Side-chain replacements in a nanobody against an AsnC family regulator

The target was an AsnC family transcriptional regulator from Alphaproteobacteria.

Target sequence: MSERDHPGRDPRAADNRDLDNRAPDNSDRDNRGLDPHDRRLLALVQRNNRRSHDALAAELNLSASAVRRRLKRLRDEGVIVGDVSIVEPGRRMVTVITSIRLLRETHAVYEAFKRRMRDSNAVAQCYTVSGEADFIVIAHFDDLKRYEEWIDRYILTDDAVQRSETNIVYSRVKYETAVSV

Starting nanobody sequence: EVQLLESGGGLVQPGGSLRLSCAASGFIFEIFAMSWVRQAPGKGPEWVSGITLAGGSTYYADSVQGRFTISRDNSKNTLYLQMNSLRAEDTAVYYCARVSIYYENGKLVLGRIYSRGQGTLVTVSS

Predicted starting complex, target first:
């Protein structure tokens, strides 16, 4: 129990210790500097980011201010990179997965392609991959006509692209954003 | 079950025209590229034409370029081949095919056949 316990709203404050000042043992930090409380907090917020700081604090046995400080640090350090809602797409939305092989394998060619993908509003994900393809691109469109305009504009006009092959998604079997921490 | 049902074949004189149709069912038609493949007596199959998902790009074998026109109507799940200026060497069974495509150096390439119909016979003879 911490000596600088913030005696908050616990009716049993007779055991009054400063929970906010009890630091976890730093030897428990992983290679990203995350302690066990950080890892538990990340697991919870990846599943439901609408819980109040008070609710998170109660589950983690931390003060609300400790939760607030940890979340701020995790965001400032880039561990939490965003907070978003996940929506069910409309029936007409088209999702494509496009495999790309570049003609030349130089750093400059790869970086130019990465920039084109970052600049495209339709592209949701773009990965460098091992194997026969150099990139896997995931993009969403309102319809197939918009997809065909996109492939022409962003892929077919790029002289560095040797080969592209697109698969149209027709069912989303599983979609998960959470990762183990 | 995937079904591709060709129609519109028949006997026609050289220089004549025919329009082939292919009714598709059992799959999401608009997300697949489609092709016409023909097989003449005693020969192997030959790509005739291909078309992309929304119809924005087409492919034609050199032997039919300028004479044949592929089209599709995704609202009716139907593929078409308009054949003009027919020649004796166009005599074959014509198959509707569901195919893969990719682009190589910016050009449309027909890949593999996932399924094809039973075909419709076109005979060009005096």
């Amino acid at each position: 129990m911490s000596e600088r316990d913030h005696p908050g709203r616990d009716p049993r404050a007779a055991d009054n210790r400063d929970l906010d000042n009890r630091a976890p043992d730093n030897s428990d930090r992983d290679n990203r500097g995350l302690d066990p409380h950080d890892r538990r907090l990340l697991a919870l917020v990846q599943r439901n980011n609408r819980r109040s700081h008070d609710a998170l604090a109660a589950e983690l046995n931390l003060s609300a201010s400790a939760v607030r400080r940890r979340l701020k640090r995790l965001r400032d350090e880039g561990v939490i990179v965003g907070d978003v809602s996940i929506v069910e797409p409309g029936r007409r939305m088209v999702t494509v997965i496009t495999s790309i092989r570049l003609l030349r394998e130089t750093h400059a060619v790869y970086e130019a392609f990465k920039r084109r993908m970052r600049d495209s509003n339709a592209v949701a994900q773009c990965y460098t991959v091992s194997g026969e393809a150099d990139f896997i691109v995931i993009a969403h469109f309102d319809d197939l006509k918009r997809y065909e305009e996109w492939i022409d504009r962003y892929i077919l006009t790029d002289d560095a692209v040797q080969r592209s092959e697109t698969n149209i998604v027709y069912s989303r079997v599983k979609y998960e954003t959470a990762v183990s921490v | 079950e995937v079904q591709l049902l060709e129609s519109g074949g028949g006997l026609v004189q050289p220089g004549g025209s025919l329009r082939l149709s292919c009714a598709a069912s059992g799959f999401i038609f608009e997300i697949f590229a489609m092709s016409w493949v023909r097989q003449a007596p005693g020969k192997g199959p030959e790509w005739v034409s291909g078309i992309t998902l929304a119809g924005g790009s087409t492919y034609y074998a050199d032997s039919v370029q300028g004479r044949f026109t592929i089209s599709r109507d995704n609202s009716k799940n139907t593929l078409y081949l308009q054949m003009n200026s027919l020649r004796a060497e166009d005599t074959a069974v014509y198959y509707c095919a569901r195919v893969s495509i990719y682009y190589e150096n910016g050009k449309l390439v027909l890949g593999r056949i996932y399924s094809r119909g039973q075909g419709t016979l076109v005979t060009v003879s005096s």

Every structure and every effect on binding described here came from computation, not experiment.

The first candidate, Leu53Lys + Gly55Lys + Tyr103Trp, was predicted to bind far worse than the starting design. Originally, binder Leu53 in CDR2 lay against target Leu144 and Ile168, while Tyr103 in CDR3 rested on target Leu156 and formed a backbone-to-backbone hydrogen bond with target Ser164. The variant could not be placed reliably, perhaps because a charge met a hydrophobic patch or the larger ring lacked room. The starting design remained the current lead.

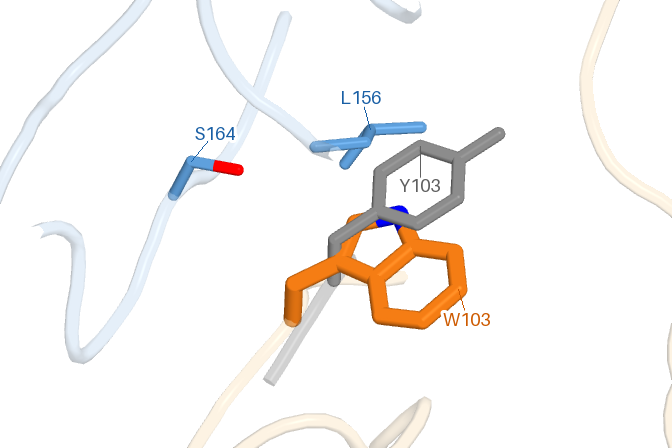
Tyr103Trp is shown with target Leu156 and Ser164, with the old side chain gray, the new one orange and target residues blue. Here and below, any dashes link polar atoms that lie close in one sampled model; a bond that most other predictions lack is treated as absent in the text.

Introducing Glu30Tyr + Ala54Arg left the predicted affinity about the same. Binder position 30 still touched target Leu144, and Arg54 added contact with target Lys145 and a salt bridge to target Glu148. However, binder Thr52 and Gly56 lost their hydrogen bonds to that same glutamate. The gains and losses may have cancelled, and the pair was not kept.

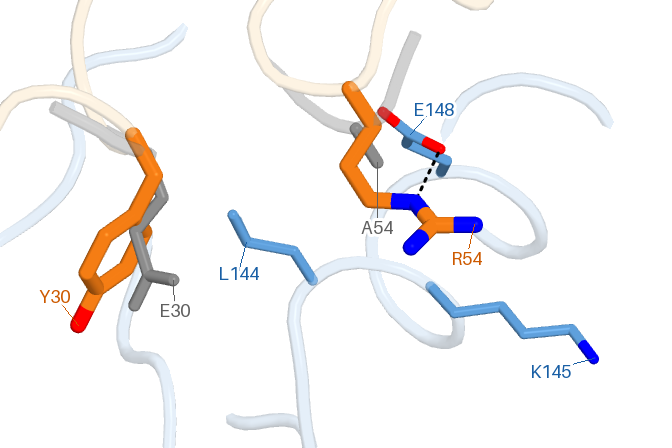
Ala54Arg and Glu30Tyr are shown with target Leu144, Lys145 and Glu148.

The predicted effect of Thr52Tyr + Tyr103Leu was weaker binding than the current lead's. Binder position 52 exchanged its hydrogen bond to target Glu148 for one to Tyr147, with the new ring lying against both, and binder Ala54 lost contact with target Leu144. The new leucine kept the contact with target Leu156 and the backbone bond to Ser164, so the cost may have lain partly in disturbing CDR2.

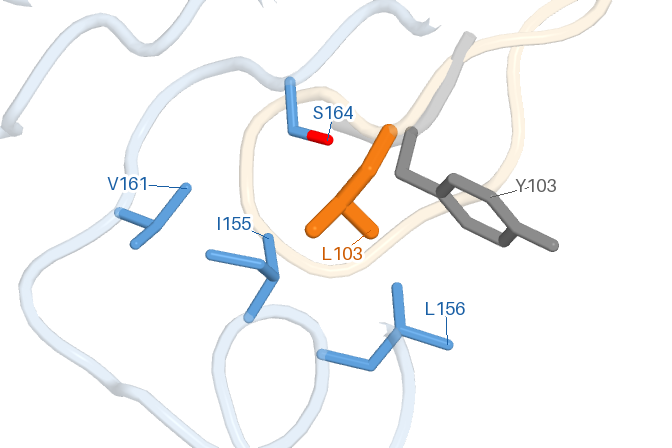
Tyr103Leu is shown with target Ile155, Leu156, Val161 and Ser164.

On evaluation, Glu30Leu + Ile101Arg + Tyr103Gln was computed to bind far more weakly than the current lead. No dependable arrangement of the complex emerged. Binder Ile101 had only grazed target Glu165, whereas Tyr103 had leaned on target Leu156, for which polar glutamine was plausibly a poor partner.

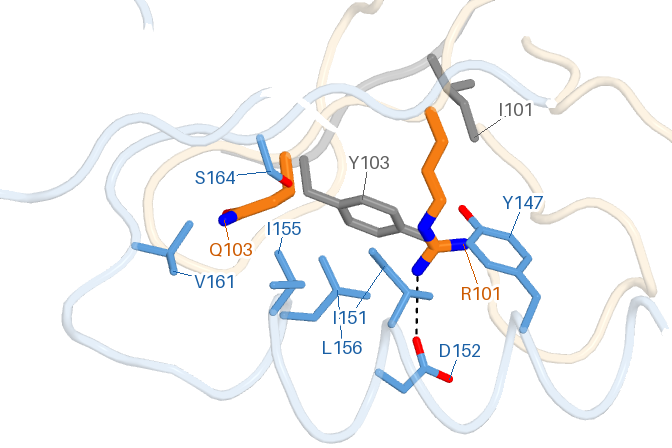
Tyr103Gln and Ile101Arg are shown with target residues including Tyr147, Asp152, Leu156 and Ser164.

The binder bearing Thr52Ile + Gly55Val + Tyr103Lys was predicted to engage the target far less tightly than the current lead, and its position was uncertain. Isoleucine lacked the hydroxyl that binder Thr52 had offered target Glu148, and lysine put a charge where a ring had met target Leu156. Either could have mattered, as could the loss of glycine's flexibility.

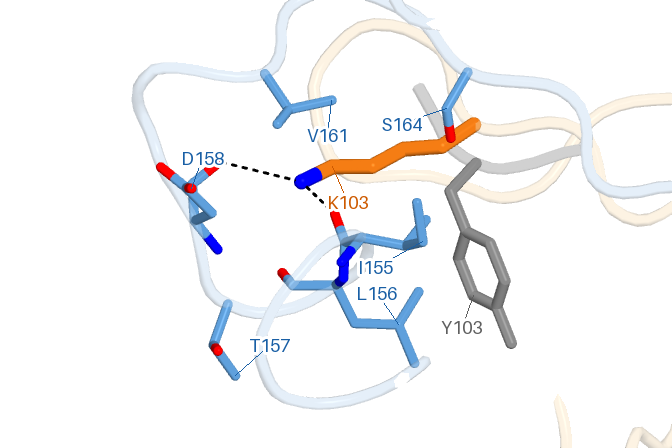
Tyr103Lys is shown with target residues including Leu156, Asp158 and Ser164.

With Glu30Gly + Glu104Asp + Asn105Gly, modelled engagement faded relative to the current lead. Binder Glu30 had touched target Leu144, binder Glu104 had brushed target Gln162 and Arg163, and the backbone of binder Asn105 had paired with that of Gln162. The new contacts could not be established, but the glycines may have left the loops too mobile.

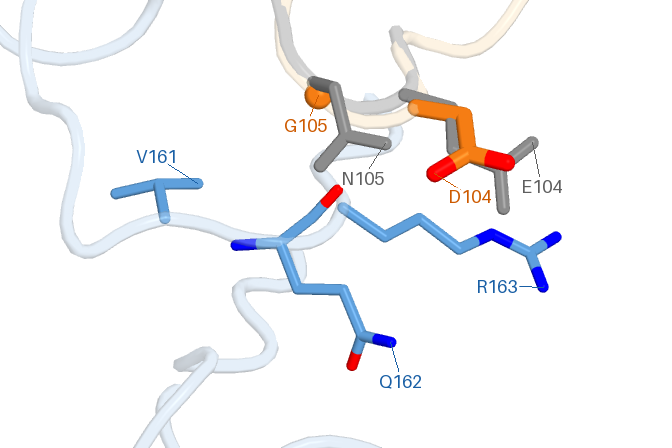
Asn105Gly and Glu104Asp are shown with target Val161, Gln162 and Arg163.

For Tyr103Trp + Glu104Arg, predicted binding was far worse than for the current lead, with no trustworthy placement on the target. Tryptophan again replaced the tyrosine beside target Leu156, and arginine brought a positive charge near target Arg163. Crowding and repulsion were both plausible causes.

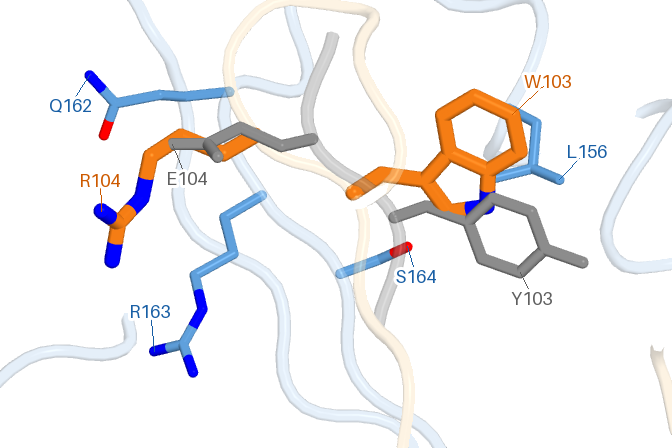
Tyr103Trp and Glu104Arg are shown with target Leu156, Gln162, Arg163 and Ser164.

Introducing Gly55Arg + Asn105Trp left the computed affinity essentially unchanged. Binder Trp105 kept the backbone bond to target Gln162 and added packing against that residue and the target's Leu103. In CDR2, Arg55 found no lasting partner, Ala54 parted from target Leu144, and Gly56 lost its bond to target Glu148. A gain in one loop may have offset damage in the other, and the current lead stood.

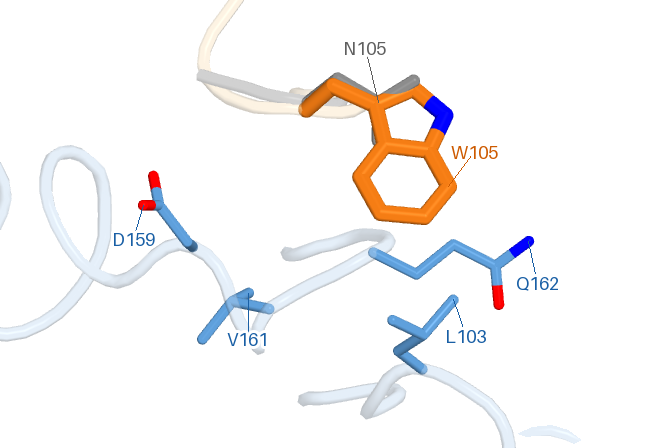
Asn105Trp is shown with target Leu103, Asp159, Val161 and Gln162.

The expected effect of Gly55Pro + Tyr102Phe + Tyr103Ile was much weaker binding. Binder Tyr102 had lain along target Arg163 and Glu165, next to the backbone bond between binder Tyr103 and target Ser164. Without a reliable structure for the variant, changes to these tyrosines could not be separated from any strain that proline imposed on CDR2.

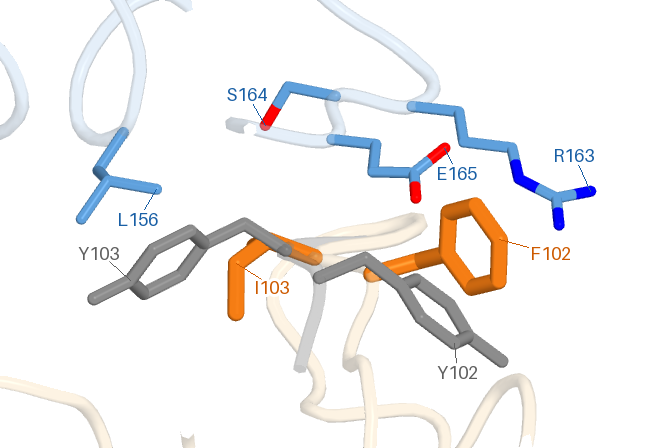
Tyr103Ile and Tyr102Phe are shown with target Leu156, Arg163, Ser164 and Glu165.

Gly56Glu + Tyr103Leu was computed to bind far more weakly than the current lead, and it adopted no well-defined position. The backbone of binder Gly56 had bonded to target Glu148, so a glutamate there may have been repelled. The same leucine had been compatible with a defined complex alongside Thr52Tyr, which cast suspicion on the added acid without isolating its effect.

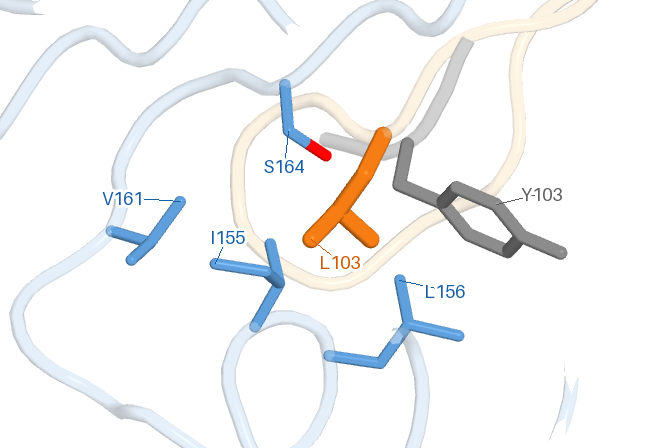
Tyr103Leu is shown amid target Ile155, Leu156, Val161 and Ser164.

The binder bearing Glu30Gly + Tyr103Phe was modelled as engaging the target less tightly than the current lead. Its Phe103 preserved the contact with target Leu156 and the backbone bond to Ser164, while its Gly30 scarcely reached target Leu144. That reduced packing, a looser CDR1 or the missing tyrosine hydroxyl could have been responsible.

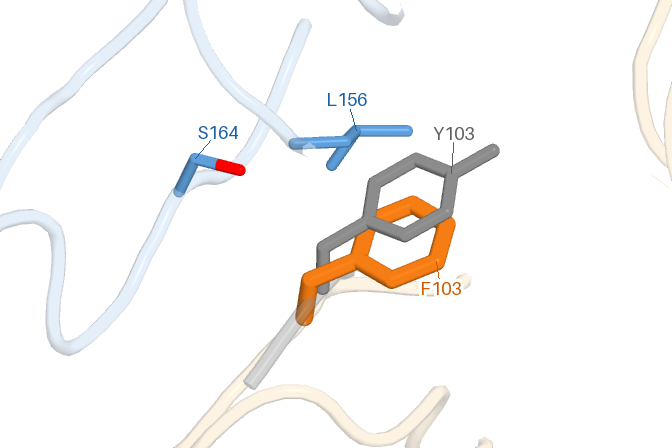
Tyr103Phe is shown with target Leu156 and Ser164.

With Gly56Leu + Asn105Met, predicted engagement intensified. Both positions kept their backbone hydrogen bonds and added side-chain packing: binder Leu56 against target Lys145 and Glu148, and binder Met105 against target Leu103 and Gln162. Even charged and polar residues have hydrocarbon stems, and the new nonpolar side chains probably made use of these without displacing existing contacts. This candidate became the current lead.

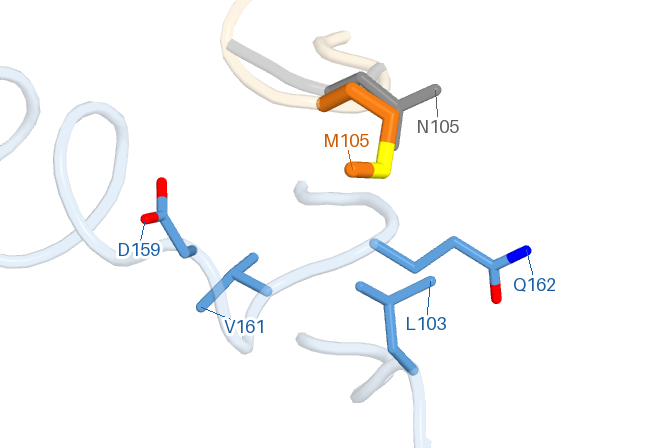
Asn105Met is shown with target Leu103, Asp159, Val161 and Gln162.

For Glu30Phe + Ala54Tyr, built on the new lead, predicted binding was worse. Both rings touched target Leu144, but binder position 54 no longer packed against target Glu148, although its backbone bond survived. Binder Ile31 gained target Leu144 and binder Leu56 gained target Glu149, while Ile31 and Leu53 both lost target Ile168. The bulky rings may have pushed the loops out of their better fit.

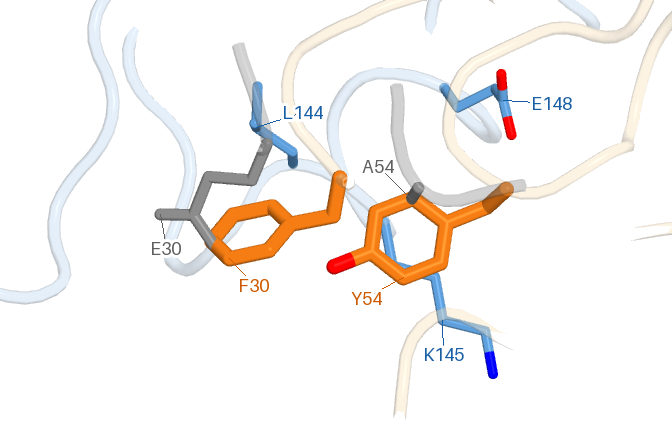
Ala54Tyr and Glu30Phe are shown with target Leu144, Lys145 and Glu148.

Introducing Leu53Met + Ser57Met + Leu108Phe increased the predicted affinity over the current lead. Binder Met53 retained target Leu144 and Ile168 and also reached Tyr147. Where binder Ser57 had only skimmed target Glu148, methionine settled against Glu148 and Leu156. Binder Leu56 gained target Glu149, although Glu30 lost target Leu144 and Ile31 lost target Ile168. Because binder Phe108 made no persistent contact, the long, flexible methionines were the likelier contributors. All three replacements were carried forward.

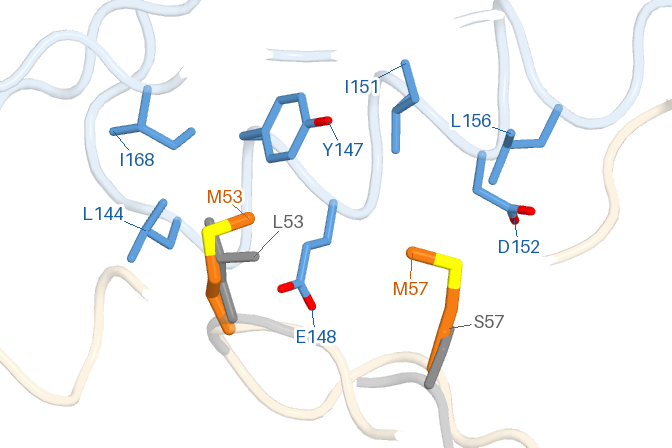
Leu53Met and Ser57Met are shown with target residues including Leu144, Tyr147, Glu148, Leu156 and Ile168.

The predicted effect of Leu56Ile + Tyr103Phe + Met105Ser was weaker binding than the current lead's. The backbone bonds persisted, binder Phe103 still met target Leu156, and binder Ile56 touched target Lys145 in place of Glu149. The clearest loss was at binder Ser105, which lacked methionine's packing against target Leu103 and Gln162, probably because it was too short.

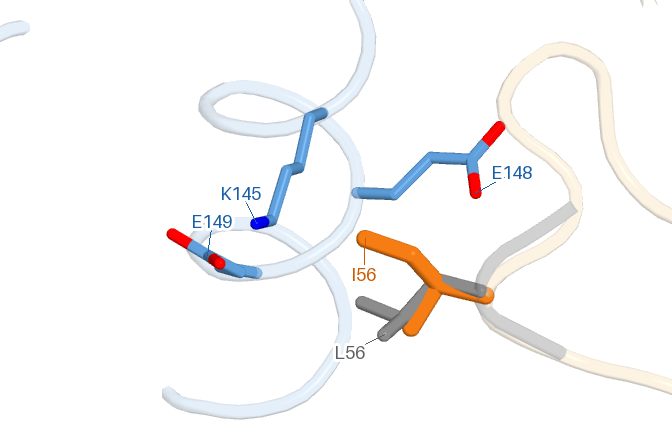
Leu56Ile is shown with target Lys145, Glu148 and Glu149.

On evaluation, Ile101Tyr + Leu110Ile was computed to bind more strongly than the current lead. Direct contacts explained little, as binder Tyr101 only grazed target Tyr147 and Glu165 and binder Ile110 had no stable partner on the target. The effect may have been indirect: binder Gly55 gained a backbone bond to target Glu148 and binder Ile31 gained target Leu144, although Met57 left target Leu156. Both replacements were retained.

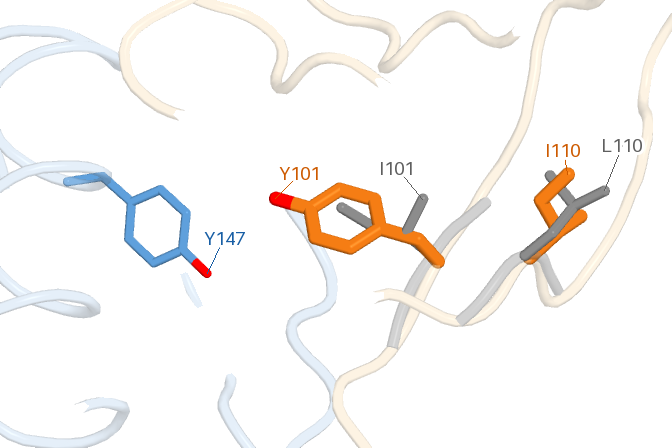
Ile101Tyr and Leu110Ile are shown with target Tyr147.

The binder bearing Met53Leu + Met105Asn was predicted to engage the target less tightly than the current lead. Both replacements restored starting residues and preserved the backbone bonds. Binder Leu53 touched target Ile168 instead of Tyr147, and binder Asn105 gave up packing against target Leu103 and Gln162. Binder Ile31 and Thr52 also lost packing against target Leu144 and Glu148, respectively. This supported the methionines as a pair without dividing the credit between them.

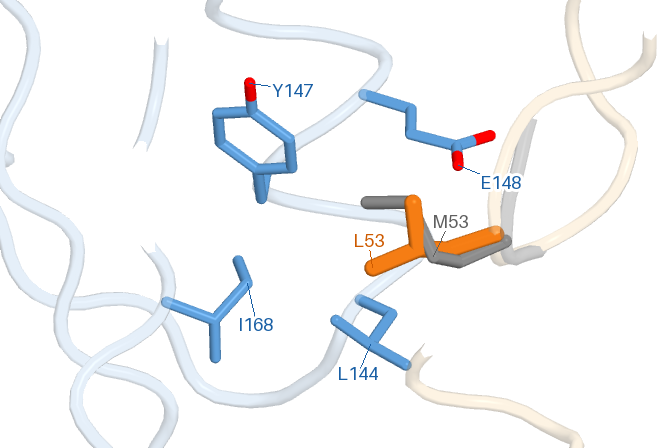
Met53Leu is shown with target Leu144, Tyr147, Glu148 and Ile168.

With Ala54Lys + Tyr103Gly + Glu104Asp, modelled engagement fell far below the current lead's, and no credible complex was obtained. Lysine introduced a like charge beside target Lys145, glycine removed the ring that had covered target Leu156, and aspartate shortened an acid that by then formed a salt bridge with target Arg163. Any of these could have contributed.

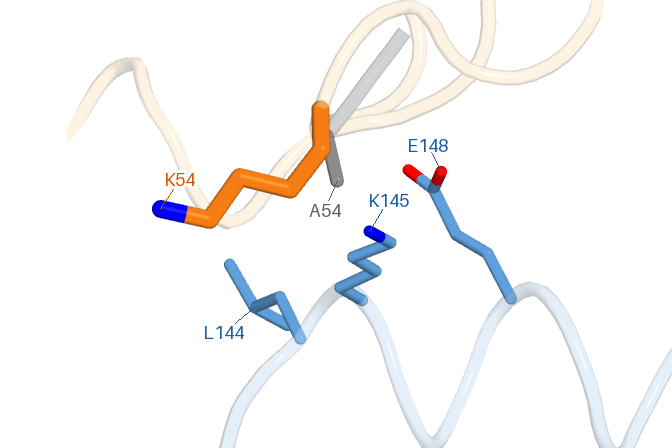
Ala54Lys is shown with target Leu144, Lys145 and Glu148.

The best design overall carried Leu53Met + Gly56Leu + Ser57Met + Ile101Tyr + Asn105Met + Leu108Phe + Leu110Ile. It was predicted to bind far better than the starting nanobody, and its interface was modelled with confidence.

Final sequence: EVQLLESGGGLVQPGGSLRLSCAASGFIFEIFAMSWVRQAPGKGPEWVSGITMAGLMTYYADSVQGRFTISRDNSKNTLYLQMNSLRAEDTAVYYCARVSYYYEMGKFVIGRIYSRGQGTLVTVSS

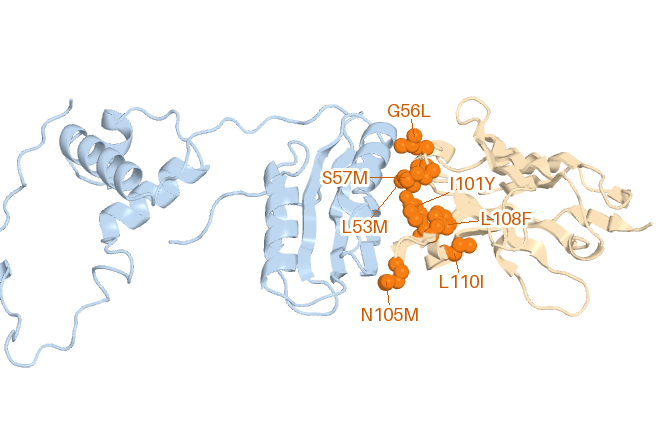
The whole final complex is shown with the target pale blue, the binder pale orange and the side chains that differ from the start as orange spheres.

On the target's helical surface, the predictions favored a CDR2 that held target Glu148 through Thr52 and the backbone of binder positions 53 to 56. Around these hydrogen bonds they favored nonpolar binder side chains with some reach: Met53 against target Leu144 and Tyr147, Leu56 against target Glu148 and Glu149, and Met57 against target Glu148 and Asp152. Binder positions 54 and 55 did best staying small, while Ile31 in CDR1 covered target Leu144 and Tyr170.

In CDR3, they favored backbone pairing with the target strand at Gln162 and Ser164. This was supported by Tyr102 against target Arg163 and Glu165, Tyr103 on target Leu156, an acidic Glu104 opposite target Arg163, and a long nonpolar Met105 reaching target Leu103.

The predictions argued most consistently against replacing binder Tyr103, since every candidate that did so fared worse, although it was never changed alone. With the same caution, they disfavored an acid near target Glu148, a base near target Arg163, bulk at binder position 52, glycine at binder position 30 and short side chains at binder position 105. In general, they favored added packing that left the existing hydrogen bonds intact.